Target, the flagellar assembly protein FliW from Micrococcales (possibly one domain of it): MTAITFVTPPPGLDARRFELLAEDDDGVYTLAALDAPGVEMLVLTPTRWVPDYAPAIPAADLDRIGAGDEEPVLLVVANARHGAVSVNLVAPVLVHPDTGAAVQAILEGQGHELRRELAPA
Starting nanobody (VHH), the first reference: QVQLVESGGGLVQAGGSLRLSCAVSGRTSDIKATGWFRQAPGKEREFVATISGSGRIPLYADSVKGRFTISRDTAKNMVFLQMNSLKIEDTALYYCAVSDKGFILYAFYPEGYDYWGQGTQVTVSS

Here is the predicted structure of the unmutated complex.
């Protein structure tokens, strides 16, 4: 799956259609807007990079992407700040595995870190 | 098995610009990141910027973000650091380095880089 379409644009962006581009490292991707050159996000698969991440996905967010009882693909947005790569665990991107429909869910109240720094083991 | 040659250093006035180049040769197929570090006298070597093997993902130290731009010419195995709005505190010996360990966890740390160039001096005067 290489095409992702957000049902609503991610917060702060004026773009809905993205391409998921694999990087050299496993579970590392660039999410690049198709209609807005230069709009890109670094995203990681949490199973590879944050294996203890076990968010409760609200049914409303699953309904927005039409997932029903299917398990969504999770991606977390990564940023380089304060001399480290960190991931936003409060607002994962949910992707329907068959259609590519996506939403950025906001998981307030679950105790997740807004900026989880990644460090060597 | 990898050789790095930096160039483009020199003397520049504060507020000026300079472009560093890093030529990477040898066994380049395993390179996951190519980065720039700097060391001022009496200080530890510090991270400046790095770029993924694909050339799509640049990462910057907070102190240079918005002023420096790292880029890669994959066809020539060249990595560049465009330094704008230079400040006196940017004065340092700048090193190019490559890592085969992975981009996400080790990008900011000198110990994540296996091959280093000799360095090129950047001196910013007032």
């Amino acid at each position: 799956m290489t095409a992702i379409t957000f049902v609503t644009p991610p917060p702060g962006l004026d773009a809905r259609r993205f391409e998921l581009l694999a990087e050299d490292d496993d579970g590392v991707y660039t999410l690049a807007a198709l209609d807005a050159p230069g709009v890109e996000m670094l995203v990681l698969t949490p199973t590879r990079w944050v294996p203890d991440y076990a968010p409760a996905i609200p049914a409303a967010d699953l309904d927005r992407i039409g997932a029903g009882d299917e398990e969504p693909v999770l991606l977390v947005v990564a940023n380089a700040r304060h001399g480290a790569v960190s991931v936003n665990l409060v607002a994962p991107v949910l992707v329907h595995p068959d259609t590519g429909a996506a939403v950025q869910a906001i998981l307030e109240g679950q105790g997740h870190e807004l900026r989880r720094e990644l460090a060597p083991a | 098995q990898v050789q790095l040659v930096e160039s483009g250093g020199g003397l520049v006035q504060a507020g000026g610009s300079l472009r560093l180049s890093c030529a990477v040769s040898g066994r380049t197929s395993d390179i996951k990141a190519t980065g720039w570090f700097r060391q001022a006298p009496g200080k530890e070597r510090e991270f400046v910027a790095t770029i993924s093997g694909s050339g799509r993902i640049p990462l910057y130290a907070d102190s240079v973000k918005g002023r420096f731009t790292i880029s890669r010419d994959t066809a020539k195995n060249m990595v560049f650091l465009q330094m704008n709005s230079l400040k006196i505190e940017d004065t340092a010996l700048y090193y190019c380095a490559v890592s085969d360990k992975g981009f996400i966890l080790y990008a900011f740390y000198p110990e994540g880089y296996d091959y280093w160039g000799q360095g090129t001096q950047v001196t910013v005067s007032s």

Residues are numbered sequentially along each chain as shown. All structures and binding outcomes described here are computed predictions; none has been measured.

The nanobody's predicted site on FliW has three parts. The first is an acidic loop, Glu23, Asp24 and Asp25, flanked by strand residues Leu21, Ala22 and Thr30. The second is a nonpolar patch formed by Val28, Leu42, Leu44, Trp49, Ala80, Ala84 and Val85. The third is the chain end, Leu118, Ala119 and Pro120.

In the starting design, CDR2 covers the acidic loop: Ser54 hydrogen-bonds to Glu23, and Arg56 forms a salt bridge with the same residue. CDR3 covers the rest, with Ile104 against Val28, Leu44, Trp49 and Val85, Leu105 against Trp49 and the chain end, Phe108 against Ala80 to Val85, and Tyr106 and Tyr109 against Pro120.

### Leu59→Val

The first design carries one mutation at the edge of CDR2. In the reference, binder Leu59 rests on target Ala80, a small residue at the rim of the nonpolar patch.

The calculation rates the two as about equal, and the reference stays as it is. Val59 still rests on Ala80. Nearby, binder Asp62 gains contact with target His82, while binder Ile104 loses its contact with Leu44. A likely reason for the neutral result is that both side chains are nonpolar and either one suits a small alanine.

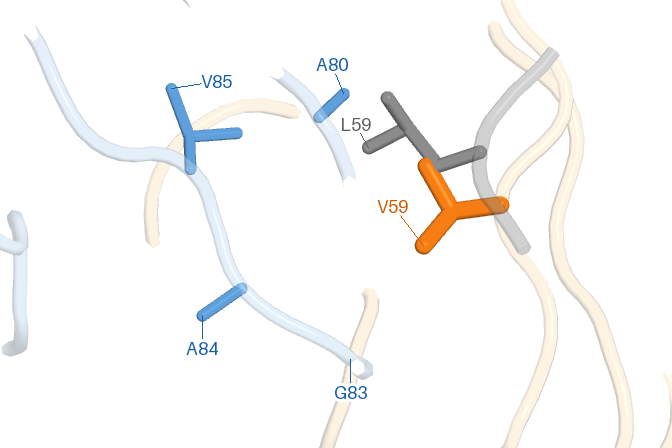
Leu59→Val, with the old side chain in gray, the new one in orange and target residues Ala80, Gly83, Ala84 and Val85 in blue. These views use one predicted model apiece and draw its polar contacts as dashes; the description keeps to bonds found in a majority of the models.

### Ser54→Tyr

This mutation is also in CDR2, but over the acidic loop. The reference's Ser54 is small and polar, and it hydrogen-bonds to target Glu23.

The mutation is disfavored by the calculation, and the reference is kept. The model finds no reliable placement for Tyr54, so its contacts cannot be read. Tyrosine can also form hydrogen bonds, so polarity alone does not explain the loss; the ring's much greater size, where a small residue sat, is the likelier cause.

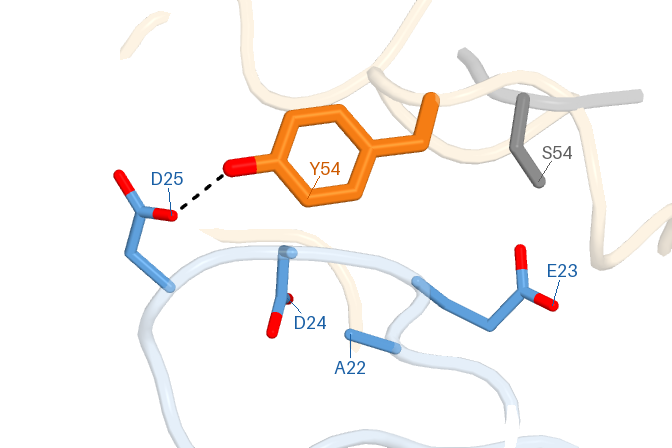
Ser54→Tyr beside target residues Ala22, Glu23, Asp24 and Asp25.

### Gly102→Asp + Tyr106→Asp

Both mutations lie in CDR3. Gly102 makes only marginal contact with target Asp25, while Tyr106 lays its ring on target Pro120.

Together they are predicted to diminish binding severely, and the reference does not change. Neither aspartate is placed with confidence. The pair adds negative charge, at position 102 close to an acidic loop, and removes an aromatic ring from a proline. Either change could plausibly hurt, and the design does not separate them.

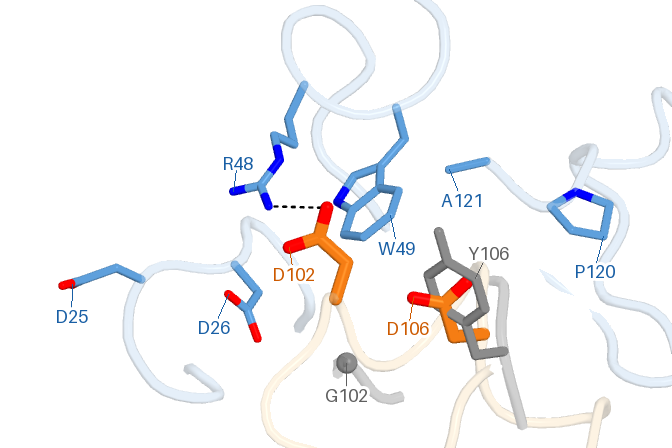
Gly102→Asp and Tyr106→Asp, with target residues Asp25, Asp26, Arg48, Trp49, Pro120 and Ala121.

### Gly102→Ile

Position 102 changes again, this time alone. The residue replaced is the same glycine, which has no side chain to offer and only grazes target Asp25.

This mutation is favored by the calculation, and the design becomes the new reference. Ile102 now packs against target Asp25 and Trp49, and the neighboring Ile104 reaches Leu118. Some contacts are given up elsewhere: Arg56 no longer packs on Glu23, though their salt bridge remains, Asp62 loses its hydrogen bond to the backbone of His82, and Leu105 leaves Pro120. The probable gain is nonpolar surface set against the tryptophan.

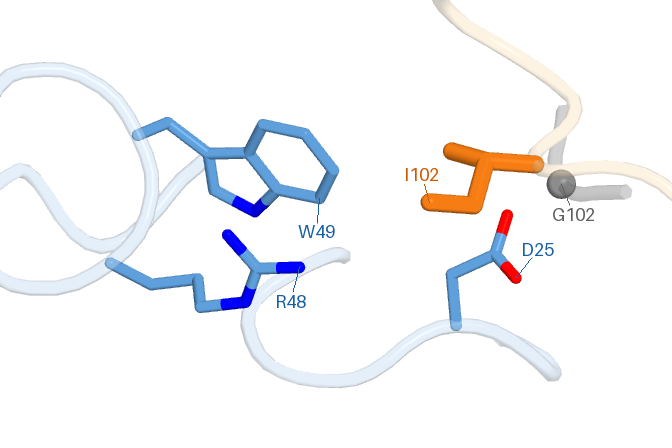
Gly102→Ile beside target residues Asp25, Arg48 and Trp49.

### Arg56→Ile + Ile57→Phe

Two neighboring CDR2 residues change. In the reference, Arg56 forms a salt bridge with target Glu23, hydrogen-bonds to the backbone of Ala22 and packs on Leu21 and Thr30. Ile57 packs on target Glu23 and Leu42.

The calculation strongly disfavors the pair, so the reference carries on unaltered. Neither new side chain has a dependable position. Isoleucine cannot replace arginine's charge opposite Glu23, which probably accounts for part of the drop. Whether Phe57 adds to it remains open.

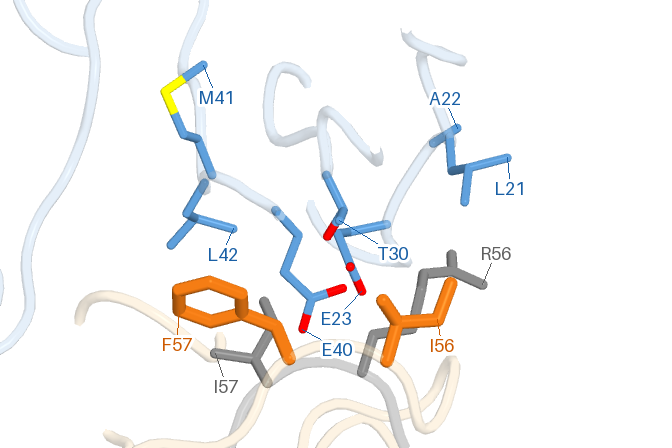
Arg56→Ile and Ile57→Phe, with target residues Leu21, Ala22, Glu23, Thr30, Glu40, Met41 and Leu42.

### Arg56→Glu + Leu105→Gly

Arg56 changes once more, with the same salt bridge, hydrogen bond and packing at stake. The second mutation is in CDR3, where Leu105 packs on target Trp49, Leu118 and Ala119.

Binding is predicted to fall sharply, and the reference holds. Neither replacement is placed reliably. Glu56 would bring a negative charge toward the target's own Glu23, and Gly105 removes a nonpolar side chain from a nonpolar surface. Both are reasonable causes, but their shares cannot be divided.

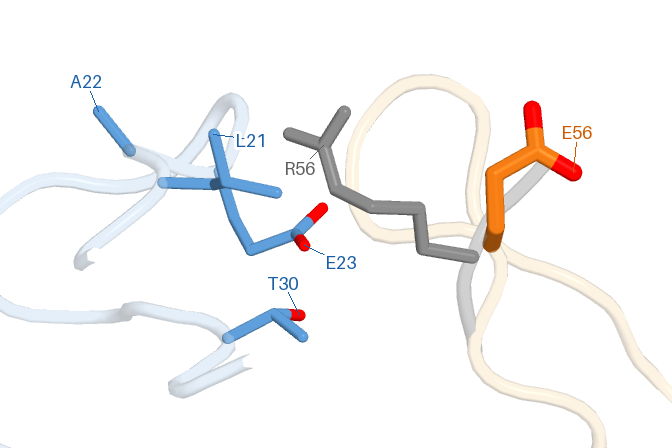
Arg56→Glu, laid onto the earlier design's pose, near target residues Leu21, Ala22, Glu23 and Thr30.

### Asp30→Ser + Tyr106→Trp

Asp30, in CDR1, has no steady contact with the target. Tyr106, in CDR3, packs on target Pro120.

The pair is predicted to boost binding, and this design takes over as the reference. Ser30 still makes no steady contact, while Trp106 keeps the packing on Pro120. A larger aromatic surface against the proline is one likely contributor. Removing a negative charge from a binder that faces an acidic loop may be another, though no contact shows it.

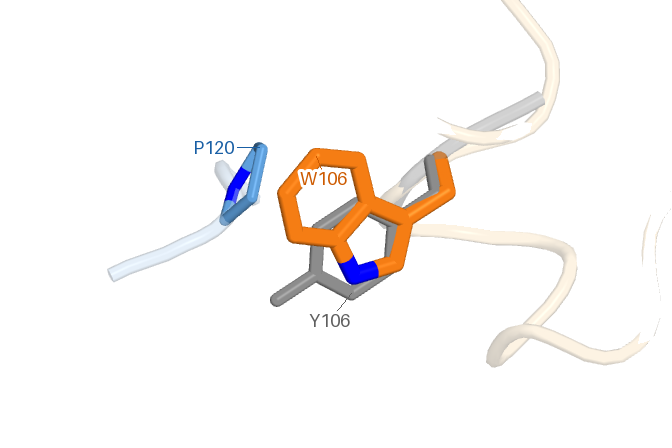
Tyr106→Trp against target residue Pro120.

### Ser30→Asp + Ile102→Gly

Both mutations restore residues of the starting design. In the reference, Ser30 touches nothing steadily, and Ile102 packs on target Asp25 and Trp49.

The calculation disfavors this design, and the reference remains in place. Asp30 gains no steady contact, and Gly102 is back to grazing Asp25, with the packing on Trp49 gone. Losing that nonpolar contact is the likely main cause, in keeping with the effect of Gly102→Ile on its own. Any part played by Asp30 is unresolved.

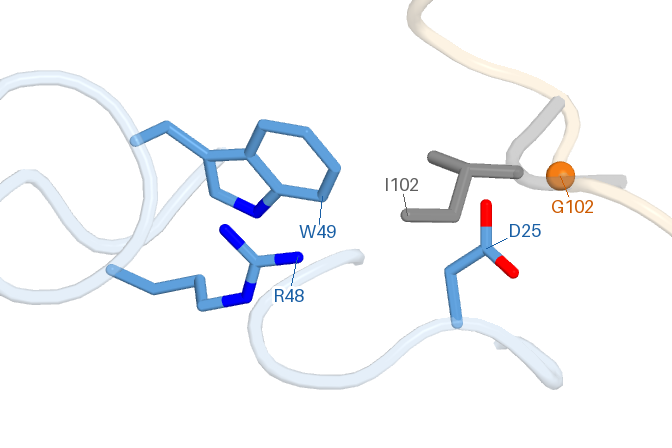
Ile102→Gly, with target residues Asp25, Arg48 and Trp49.

### Phe108→Thr + Tyr109→Met

These mutations sit side by side late in CDR3. Phe108 packs on target Ala80, Gly83 and Ala84, and Tyr109 packs on target Pro120.

Together they are strongly disfavored, leaving the reference as it was. Thr108 hydrogen-bonds to the backbone of Gly83 and still touches that residue, but it loses both alanines. Met109 stays on Pro120. Contacts made by Arg56, Ile102 and Leu105 also thin out. The new hydrogen bond apparently does not repay the lost aromatic surface, although the effect of Met109 cannot be judged separately.

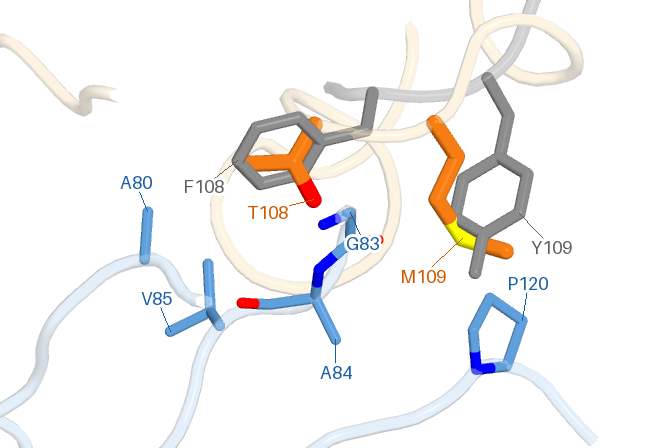
Phe108→Thr and Tyr109→Met, with target residues Ala80, Gly83, Ala84, Val85 and Pro120.

### Leu105→Ile + Trp106→Tyr

Two adjacent CDR3 residues change. Leu105 packs on target Trp49, Leu118 and Ala119, and Trp106 on target Pro120.

The design is predicted to bind less well than the reference, which is retained. Ile105 keeps Trp49 and Leu118 but exchanges Ala119 for Pro120, and Tyr106 still packs on Pro120. The contacts barely change, so they explain little. The smaller aromatic surface of tyrosine is a possible factor, as is the altered shape at position 105.

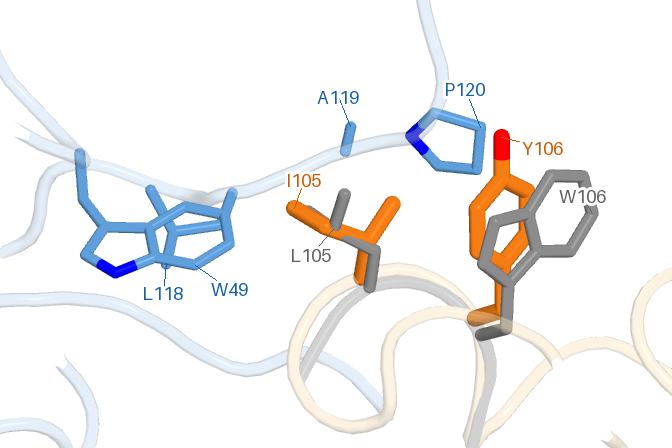
Leu105→Ile and Trp106→Tyr, with target residues Trp49, Leu118, Ala119 and Pro120.

### Lys32→Thr + Arg56→Tyr

Both mutations replace positively charged residues. Lys32, in CDR1, forms a salt bridge with target Asp25 and packs on it. Arg56 pairs with target Glu23, hydrogen-bonds to the backbone of Ala22 and packs on Leu21 and Thr30.

Predicted binding drops by a large margin, and the reference stands. Neither Thr32 nor Tyr56 is confidently positioned. The likely reason is that two positive charges facing an acidic loop disappear at once; which loss matters more is not shown.

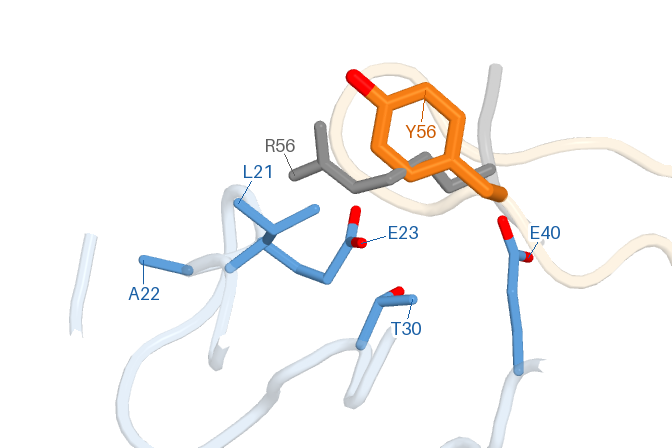
Arg56→Tyr, laid onto the earlier design's pose, near target residues Leu21, Ala22, Glu23, Thr30 and Glu40.

### Leu105→Ile + Phe108→Ser

Leu105→Ile returns with a different partner. Leu105 packs on target Trp49, Leu118 and Ala119, while Phe108 packs on target Ala80, Gly83 and Ala84.

The calculation places this design far below the reference, which is unchanged. Neither new residue has a trustworthy placement. Serine is small and polar where a large aromatic ring covered nonpolar surface, so Phe108→Ser is a probable contributor. The share owed to Ile105 is uncertain.

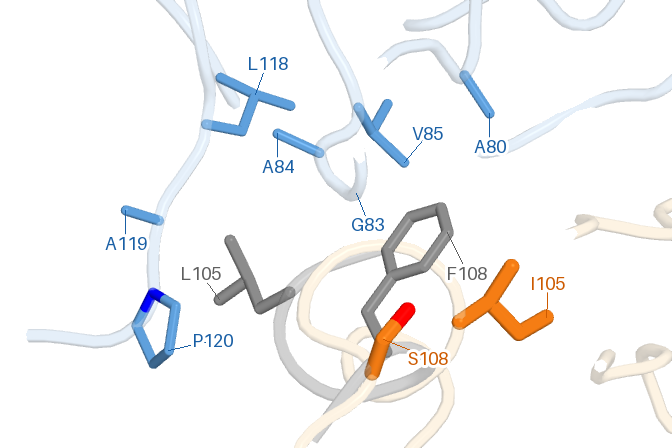
Leu105→Ile and Phe108→Ser, laid onto the earlier design's pose, with target residues Ala80, Gly83, Ala84, Val85, Leu118, Ala119 and Pro120.

### Ile104→Leu + Trp106→Tyr

Ile104 is the CDR3 residue packed on target Val28, Leu44, Trp49 and Val85. Trp106 packs on target Pro120.

This pair is disfavored, and the reference is kept. Leu104 holds all four contacts and adds Leu118, and Tyr106 remains on Pro120. Around them, Ile102 loses Asp25, and Phe108 trades Ala80 for Val85. The contact changes give no clear explanation. The reduced aromatic surface at position 106 may contribute, but Leu104 could equally be responsible.

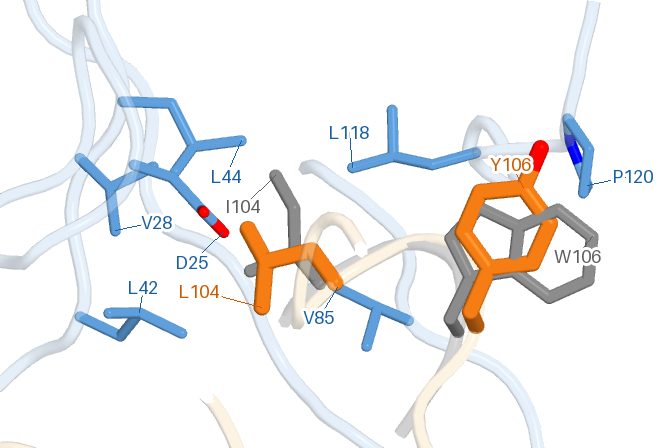
Ile104→Leu and Trp106→Tyr, with target residues Asp25, Val28, Leu42, Leu44, Val85, Leu118 and Pro120.

### Ser52→Asn + Gly53→Ser

Two small CDR2 residues change over the acidic loop. Ser52 makes marginal contact with target Glu23, and Gly53 with target Asp24.

The mutations are favored by the calculation, and the design becomes the reference. Asn52 now hydrogen-bonds to Glu23, while Ser53 still only brushes Asp24. The new hydrogen bond from an uncharged polar side chain is the likeliest source of the gain, though Ser53 cannot be ruled out.

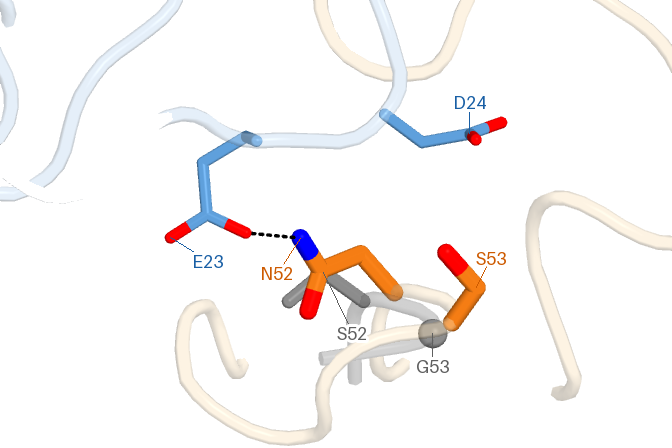
Ser52→Asn and Gly53→Ser beside target residues Glu23 and Asp24.

### Lys32→His + Asn52→Tyr

One mutation is in CDR1 and one in CDR2. Lys32 holds a salt bridge with target Asp25, and Asn52 hydrogen-bonds to target Glu23.

The pair is predicted to diminish binding greatly, and the reference keeps its place. Neither new side chain settles into a reliable position. Histidine carries positive charge less dependably than lysine, and tyrosine is far bulkier than asparagine, so either mutation could weaken the hold on the loop.

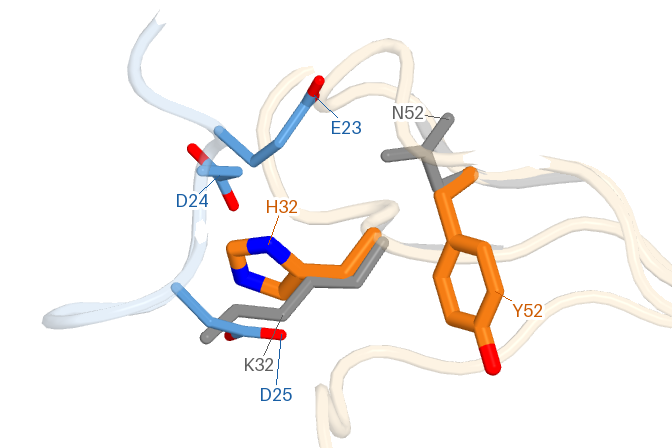
Lys32→His and Asn52→Tyr, laid onto the earlier design's pose, near target residues Glu23, Asp24 and Asp25.

### The best design

The overall best is the design that introduced Ser52→Asn + Gly53→Ser. Relative to the start it also carries Asp30→Ser, Gly102→Ile and Tyr106→Trp. It is predicted to bind far better than the starting design, with moderate confidence in the modelled interface.

Best design: QVQLVESGGGLVQAGGSLRLSCAVSGRTSSIKATGWFRQAPGKEREFVATINSSGRIPLYADSVKGRFTISRDTAKNMVFLQMNSLKIEDTALYYCAVSDKIFILWAFYPEGYDYWGQGTQVTVSS

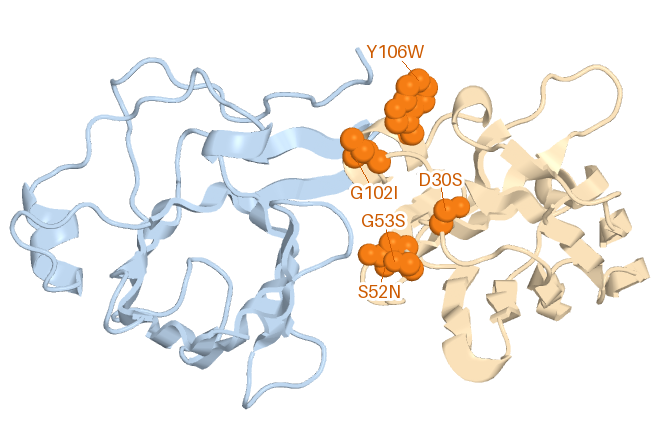
The whole complex, with FliW in pale blue, the nanobody in pale orange and the side chains that differ from the start as orange spheres.

### What this target wants from a binder

The predictions favor positive charge and compact polar groups over the acidic loop. Arg56 faces Glu23, and every design that replaces it, whether with isoleucine, glutamate or tyrosine, falls far behind, though always alongside a second mutation. Lys32, opposite Asp25, looks similar, with the same caveat. Between them, Ser54 and Asn52 each hydrogen-bond to Glu23. Tyrosine is disfavored on its own at 54 and as part of a pair at 52.

CDR3 needs nonpolar side chains. Isoleucine at 102, against Trp49, has the clearest support, because it helps as a lone mutation. Phe108 appears to need its large aromatic ring, since threonine and serine both appear in strongly disfavored pairs. Position 106 favors an aromatic residue on Pro120, and tryptophan seems preferable to tyrosine, although it was never tested alone. Leu105 and Ile104 are best left as they are, on weaker evidence. Position 59 is more forgiving: leucine and valine perform alike.

The main things to avoid are added negative charge near the acidic loop, bulky rings in place of its small polar partners, and small or polar residues where CDR3 covers nonpolar surface.